# A nanobody against a Micromonosporaceae zinc-finger protein

The site on this target, a transcription factor zinc-finger domain-containing protein from Micromonosporaceae, posed a problem of shape and polarity. Its phenylalanines and leucines lay among loops bearing glycine and arginine, so a binder had to cover an uneven hydrophobic surface while accommodating backbone groups and charges beside it. Every structure and binding outcome described here came from computation, and none from experiment.

Target sequence: MNDSEKFACTSCGQDWQTWYRVRGGGRLFLLCPECDAVWLPGDDRTGPPKHHLGALFGPQPKFFNAWALIEECPAPPAD

Starting nanobody (VHH): QVKLQQSGGGLVQPGGSLRLSCAASESFGENNIVGWYRQAPGNQRELVATITYSGRTKYADSVKGRFTISRDNAKNTVYLQMNNLEPGDTAVYYCNLFVALDLFVTVDYWGQGTQVTVSS

Modelled complex:
């Protein structure tokens, strides 16, 4: 029984768009864990992603671990 | 304002070891990554090693196997153990605290720099 609607990643098709935030209570956003595609608040989640995890924190060296700065969250309440 | 106080550099012969320390004036949060950078004269500053709050580490290929980053959260201190030092490791070493406050909102804090010189 699903309590929330799932959306597939429109970029890679290999995983779901899952809710994340910056650790410590930042804004919620959607992320595909397979390809790191990102949808911000206000983006059309049925359309192509406009962002990528690697760019959310500015230019960073290759081995910078942006995944360490975010955490998975429950889906927010509908509407 | 977080202050980062560095110590532990100096002059050492090739093959030798040094340990660098970086003490923060405040507790580290979960939303940060601590790194060591180095800059030799005439070169751009380069990332050497990072450590996350949970203790995951990453290293530049040039130092992997020789350098070890570690942290002591009770002391708000991060260390860089440098073994088997080479003349190419000569540089000013900087610790960096990278803090993500929100999407696109970040702050960097830098230590004052520590000279490491490797010469015969």
């Amino acid at each position: 029984m699903n309590d929330s609607e799932k959306f597939a990643c429109t970029s890679c098709g290999q995983d779901w768009q899952t809710w994340y935030r910056v650790r410590g209570g930042g804004r919620l956003f959607l992320l595909c864990p397979e390809c790191d595609a990102v949808w911000l608040p206000g983006d059309d989640r049925t359309g192509p992603p406009k962002h990528h995890l690697g760019a959310l924190f500015g230019p960073q060296p290759k081995f910078f671990n942006a995944w360490a700065l975010i955490e998975e969250c429950p889906a927010p309440p509908a509407d | 304002q977080v202050k980062l106080q560095q110590s532990g550099g100096g002059l050492v012969q090739p093959g030798g070891s040094l340990r660098l320390s970086c003490a923060a004036s405040e507790s580290f949060g979960e939303n940060n990554i601590v790194g060591w950078y180095r800059q030799a004269p005439g070169n751009q500053r380069e990332l050497v090693a990072t450590i996350t709050y949970s203790g995951r580490t990453k290293y530049a290929d040039s130092v992997k196997g020789r350098f070890t980053i570690s942290r002591d959260n009770a002391k708000n201190t991060v260390y860089l153990q440098m073994n088997n030092l080479e003349p190419g490791d000569t540089a000013v070493y900087y610790c960096n605290l990278f803090v993500a406050l929100d999407l696109f909102v970040t702050v960097d804090y830098w230590g004052q720099g520590t000279q490491v010189t490797v010469s015969s």

Residues are numbered sequentially along each chain, without an antibody numbering scheme. In the starting model, the binder's CDR3 lay across target L56, F57 and their neighbours, while CDR1 reached target R23 and the stretch from F64 to L69. CDR2 and the framework met target P61, F63 and A68. A script chose the replacements, and each candidate was built from and compared with the working design, the best one up to that point.

## CDR3 and its neighbours on the hydrophobic surface

The first candidate combined Y59I in CDR2 with L101P and F104P in CDR3. Binder Y59 and L101 had only grazed target F63 and V22, respectively, whereas F104 had rested on target L40 and L56 and shared a backbone hydrogen bond with L56. Predicted binding was far weaker, and the binder could not be placed reliably. Proline lacks an amide hydrogen and restricts the backbone, so it may have disrupted that pairing, although no replacement was tested separately.

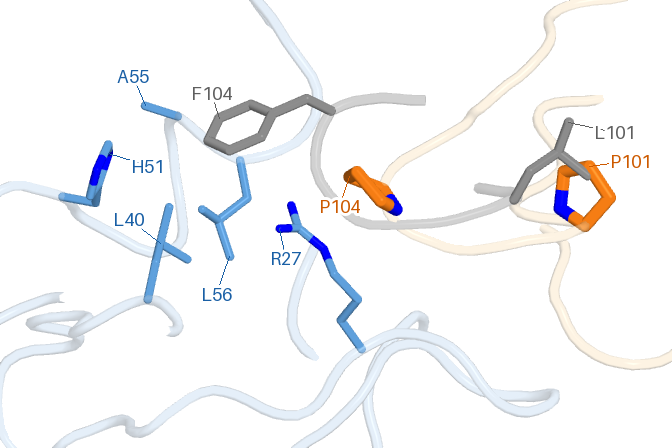
F104P and L101P laid onto the earlier design's pose, with old side chains in gray, new ones in orange, and target R27, L40, H51, A55 and L56 in blue. Each close-up shows one of several predicted models, with close polar atoms joined by dashes; some don't hold up in repeat predictions, and the text doesn't count them.

D102N changed a CDR3 aspartate that had formed a hydrogen bond to the backbone of target R27. The result was a large predicted loss, with no dependable model of the complex. Asparagine is similar in size but neutral, and it trades an acceptor oxygen for a donor group, which suggested that charge or hydrogen-bond acceptance mattered here.

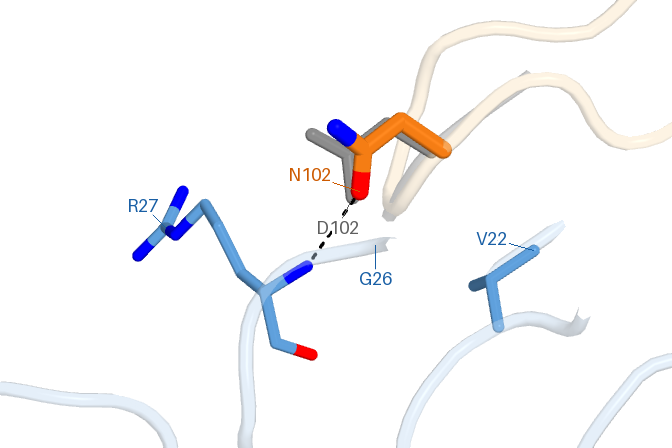
D102N beside target V22, G26 and R27.

The next candidate carried I33F in CDR1 with F98N and L103Y in CDR3. Binder I33 had touched target F64, N65, A68 and L69; F98 had met target F57, Q60, F64 and L69; and L103 had lain against target R27, F29 and L56. This was a much poorer predicted binder, and its placement was uncertain. Putting a small polar group at position 98, among hydrophobic neighbours, was one plausible cause, but the effects could not be separated.

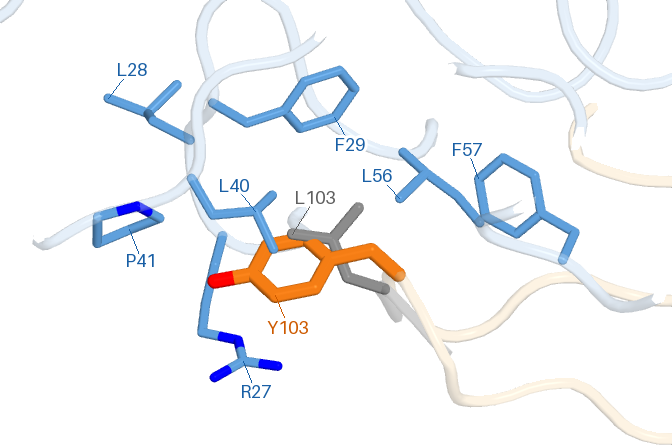
L103Y with target residues including R27, F29, L40 and L56.

F98L alone replaced the binder ring that had sat among target F57, Q60, F64 and L69. Predicted binding was weaker, and no new contacts could be trusted. Since leucine is also hydrophobic, the position probably benefited from the reach or flat face of phenylalanine.

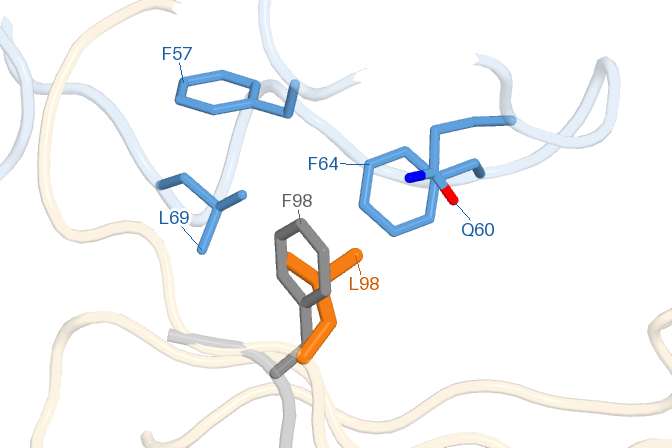
F98L among target F57, Q60, F64 and L69.

F98M, A100V and F104M came together in CDR3. Binder F98 and A100 had shared target F57 and L69, while F104 had covered target L40 and L56. A large predicted loss followed, leaving the binding geometry unresolved. Flexible methionines may have been poor substitutes for rigid rings, or valine may have crowded the space that alanine occupied.

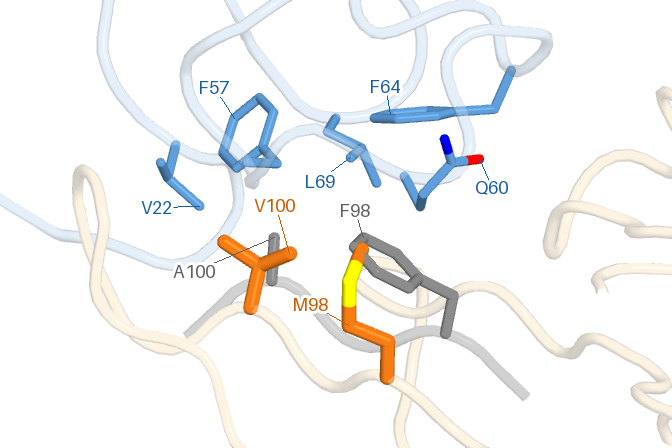
F98M and A100V near target V22, F57, Q60, F64 and L69.

## CDR1 beside target R23

N31V replaced a binder asparagine that had leaned against target R23. The candidate was a poorer predicted binder and gave no trustworthy view of the interface. A branched, nonpolar side chain may have suited this polar edge or the loop's conformation less well.

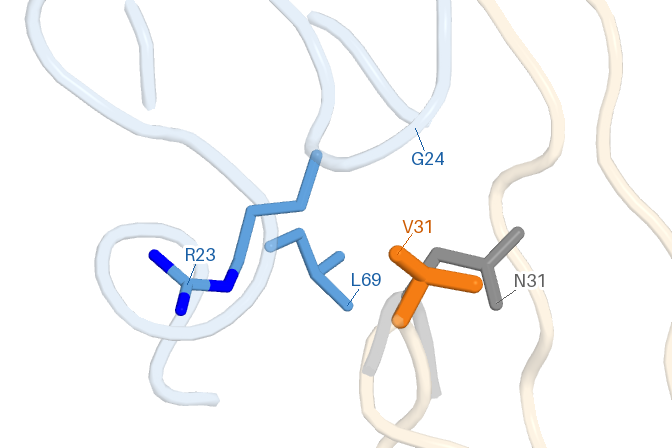
N31V near target R23, G24 and L69.

## CDR3 around target L40, L56 and F57

F104W enlarged the binder ring that had contacted target L40 and L56, at the residue whose backbone paired with L56. Predicted binding was far weaker, and no convincing arrangement emerged. The bulkier indole may have been unable to fit while that backbone hydrogen bond stayed aligned.

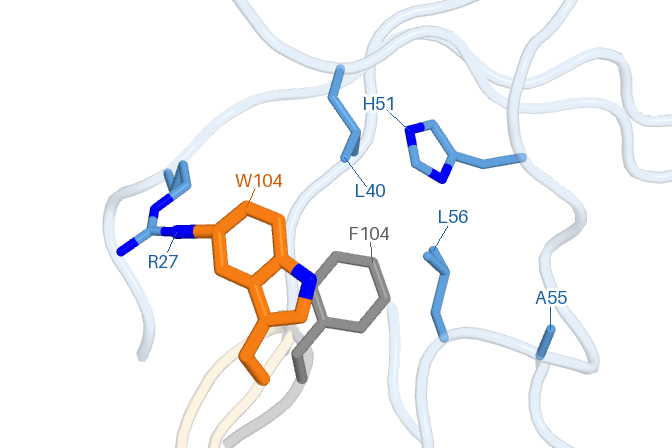
F104W with target R27, L40, H51, A55 and L56.

Another candidate joined Y59F, F98W and L101F. Binder Y59 and L101 had made only glancing contact with target F63 and V22, while F98 had occupied the patch around target F57, F64 and L69. It was a far poorer predicted binder, with no reliable contacts to inspect. Crowding by tryptophan was a reasonable guess, though either accompanying replacement could have contributed.

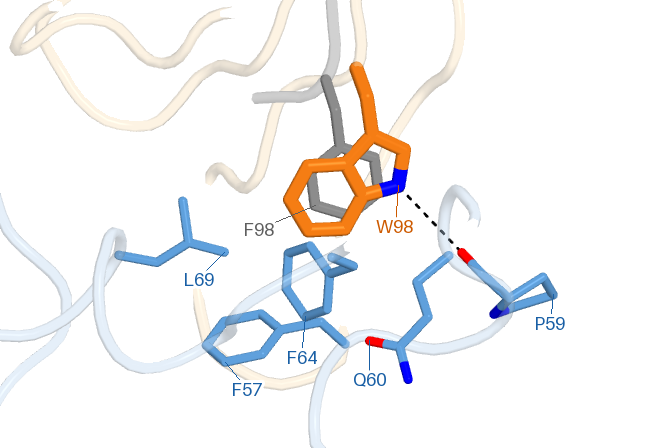
F98W among target F57, P59, Q60, F64 and L69.

L103V, still on the starting sequence, shortened the CDR3 side chain that had touched target R27, F29 and L56. It brought a predicted gain and became the working design. Valine retained F29 and L56 and met target L40 in place of R27. On either side, binder D102 gained contact with target G26, and binder F104 with target H51. The benefit seemed to come from how this stretch of the loop settled against the target.

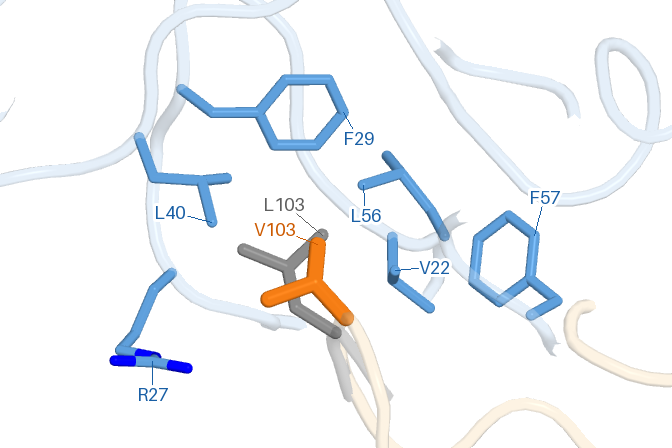
L103V with target residues including R27, F29, L40 and L56.

F104Y added a hydroxyl to the binder ring that now lay against target L40, H51 and L56. Predicted binding was essentially unchanged, so the working design stayed as it was. Tyrosine preserved those contacts and the backbone bond to L56, and added a hydrogen bond to H51. Elsewhere, binder E30 approached the like-charged target E71. That repulsion, or the cost of taking the hydroxyl out of water, may have offset the new bond.

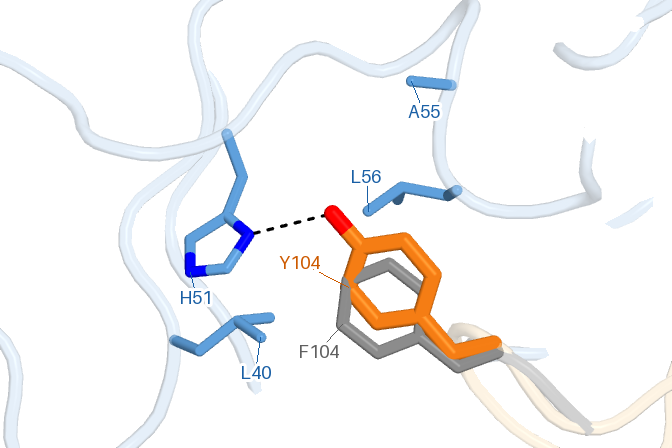
F104Y beside target L40, H51, A55 and L56.

T106Y replaced a CDR3 threonine whose only partner had been target F57. This candidate was a better predicted binder, and the replacement was carried forward with L103V. Tyrosine lay against both F57 and the adjacent G58, although binder F98 lost contact with target Q60. Glycine leaves the backbone accessible, and a broad ring probably covered that surface better than threonine could.

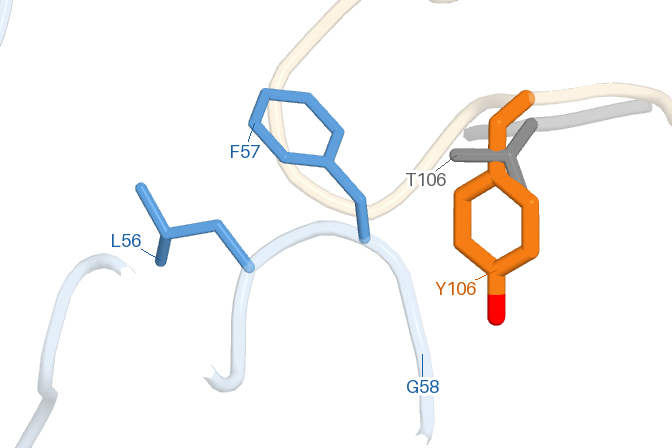
T106Y beside target L56, F57 and G58.

## The CDRs near target A68, L69 and H51

N32P changed a CDR1 residue that had just brushed target L69. Predicted binding was weaker, and the replacement was dropped. Proline made no lasting target contact. Binder I33 gained contact with target A68, and binder Y53 touched and hydrogen-bonded to target R23, while binder E30 lost its contact with that arginine. Proline may have reshaped CDR1 at a cost that the new contacts did not repay.

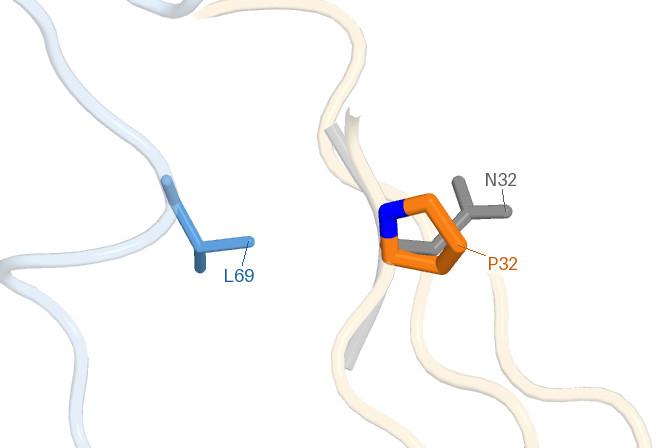
N32P near target L69.

N32S, T52P and F104Y were then combined across the three CDRs. Binder N32 had skimmed target L69, T52 had rested on target A68, and F104 had met target L40, H51 and L56. Predicted binding was stronger, and all three entered the working design. S32 and P52 kept their predecessors' contacts, and Y104 again added a hydrogen bond to H51. Binder E30 gained a hydrogen bond to the backbone of target G24, while binder N31 left target R23. Because F104Y alone had been neutral, the gain probably required one or both of the other replacements, perhaps through loop shape.

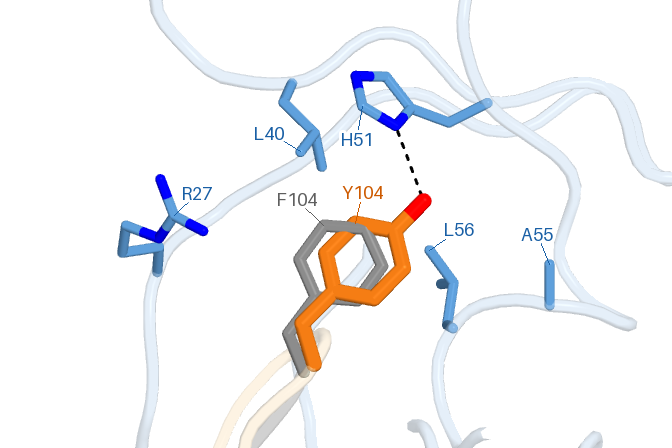
F104Y with target R27, L40, H51, A55 and L56.

## The rim of the interface

L101V shortened a CDR3 residue in faint contact with target V22, G25 and G26. Predicted binding held about level, and the replacement was not kept. Valine grazed the same residues, while binder E30 gained packing against target G24 and framework L47 against target F64. Position 101 seemed too peripheral for this modest change to matter.

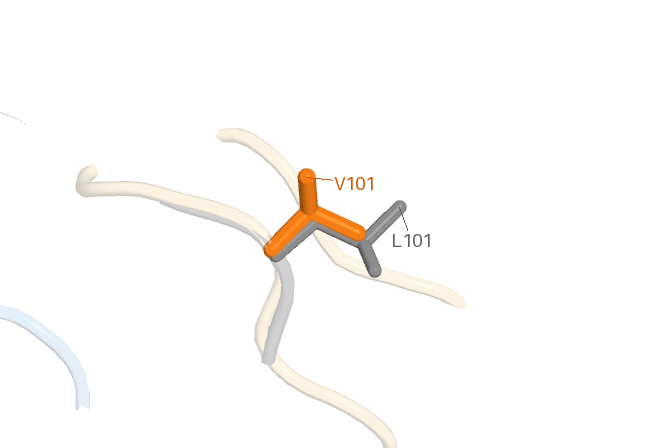
L101V, with no target residue near enough to be drawn.

L101V was next paired with G55S in CDR2 and D108E in CDR3. Binder L101 had skirted target V22, G25 and G26, and neither G55 nor D108 had a consistent target partner. There was no clear predicted gain or loss, and the working design stood. S55 lightly touched target N65 and A68, V101 behaved as before, and E108 stayed unengaged. Binder N31 and L47 picked up target R23 and F64, respectively, but binder Y106 lost a hydrogen bond that it had by then formed with the backbone of target G58. These small shifts may have cancelled out.

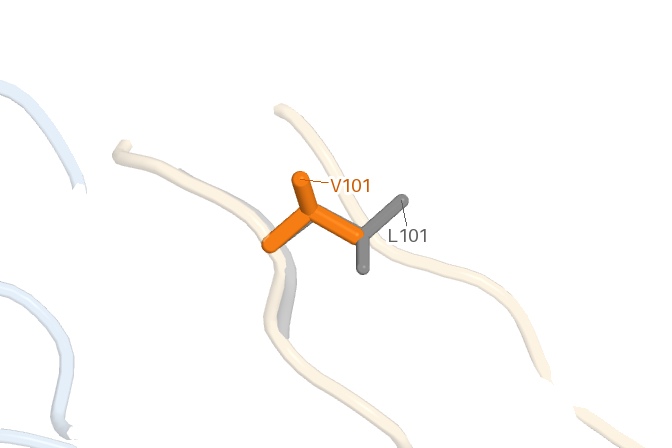
L101V in the combined candidate, with no target residue close enough to show.

Y53F removed the hydroxyl from a CDR2 tyrosine that had no persistent target contact in the working design. The candidate was a comparable predicted binder and was not adopted. Phenylalanine also found no regular partner, suggesting that the hydroxyl contributed little in this arrangement.

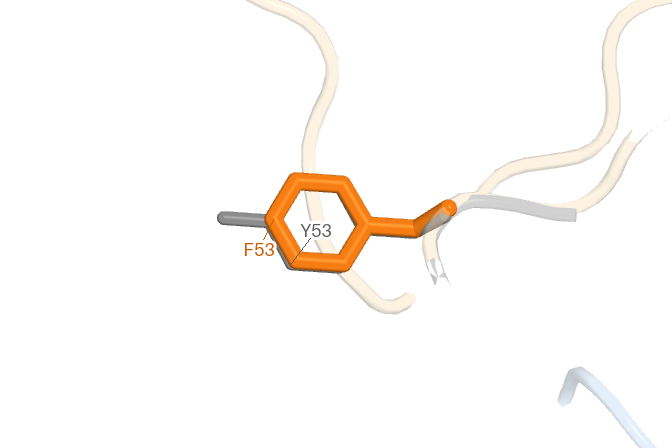
Y53F, with no target residue within drawing distance.

## Side chains facing target F64, F29 and F57

I33Y, L101V and V103Y were introduced together. Binder I33 had contacted target F64 and L69, L101 had brushed target V22, G25 and G26, and V103 had sat against target F29, L40 and L56. Predicted binding was about the same, so none was retained.

All three positions kept their partners. Y33 also reached target N65 and A68, with a hydrogen bond to the N65 backbone, while Y103 reached target R27 and P41, with a hydrogen bond to R27. Binder A100 and D102 gained packing against target V22 and R27, respectively. In exchange, binder E30 and Y106 lost their hydrogen bonds to the target backbone, and binder K58 lost contact with target N65. The larger side chains apparently traded one set of interactions for another, which also argued against a strict size limit at position 103.

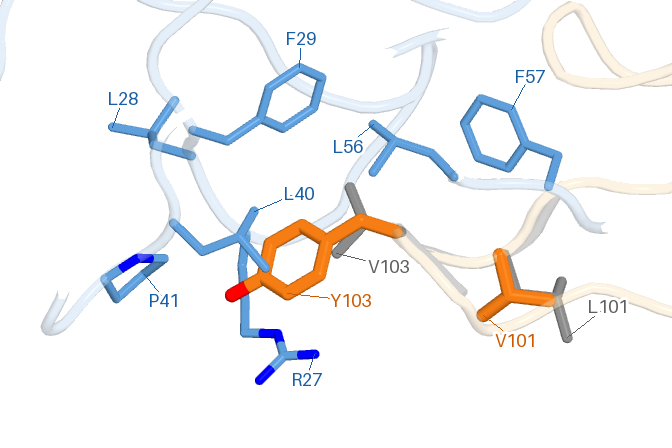
V103Y and L101V with target residues including R27, F29, L40, P41 and L56.

Y106T restored the original threonine where the binder's tyrosine had covered target F57 and G58 and hydrogen-bonded to the G58 backbone. This was a predicted loss, and tyrosine stayed. Threonine touched only F57. Together with the earlier forward replacement, the reversal supported the inference that reaching G58 was useful.

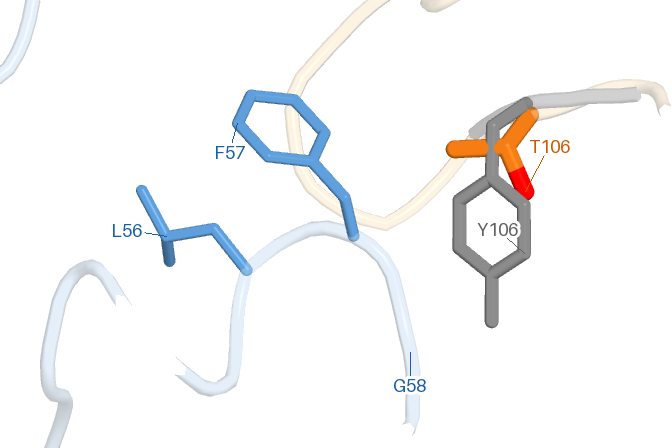
Y106T beside target L56, F57 and G58.

## The whole interface

The best design overall carried N32S, T52P, L103V, F104Y and T106Y. It was a far better predicted binder than the starting nanobody, and its interface was modelled with confidence.

Final sequence: QVKLQQSGGGLVQPGGSLRLSCAASESFGENSIVGWYRQAPGNQRELVATIPYSGRTKYADSVKGRFTISRDNAKNTVYLQMNNLEPGDTAVYYCNLFVALDVYVYVDYWGQGTQVTVSS

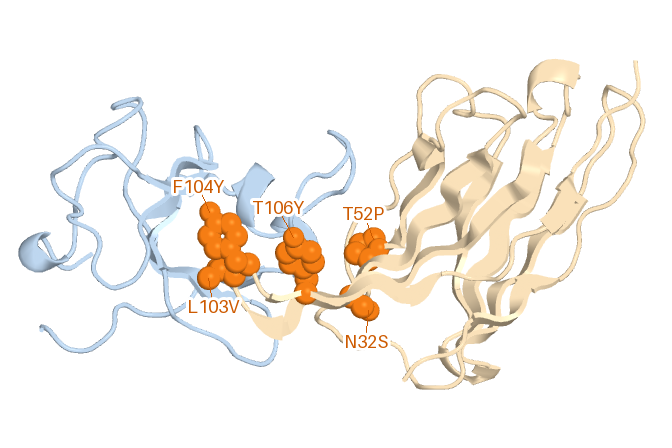
The whole final complex, with the target in pale blue, the binder in pale orange, and side chains that differ from the start as orange spheres.

The predictions favored an interface carried mainly by CDR3. Binder position 98 was best served by phenylalanine against target F57, F64 and L69, with the small A100 alongside. Position 102 favored aspartate, which in the final model bonded to the backbone of target R27 and formed a salt bridge with its side chain. Valine was preferred to leucine at 103, against target F29, L40 and L56, though tyrosine was tolerated in one combination. Position 104 suited phenylalanine or tyrosine with its backbone paired to target L56, and 106 favored tyrosine across target F57 and G58.

Around this core, binder I33 met target F64 and L69, binder L47, K58 and A60 flanked target F63, and binder E30 engaged target R23 and G24. Binder S32 and P52 were supported only as a group with Y104, and the modest replacements Y53F, G55S, L101V and D108E made little predicted difference as tested.

The predictions argued against leucine at binder position 98, asparagine at 102, tryptophan at 104, threonine at 106, valine at 31 and proline at 32. Every combination that replaced F98 also fared poorly, as did the one that put prolines into CDR3. Overall, they favored well-fitted hydrophobic side chains that left the hydrogen bonds to the target's backbone intact.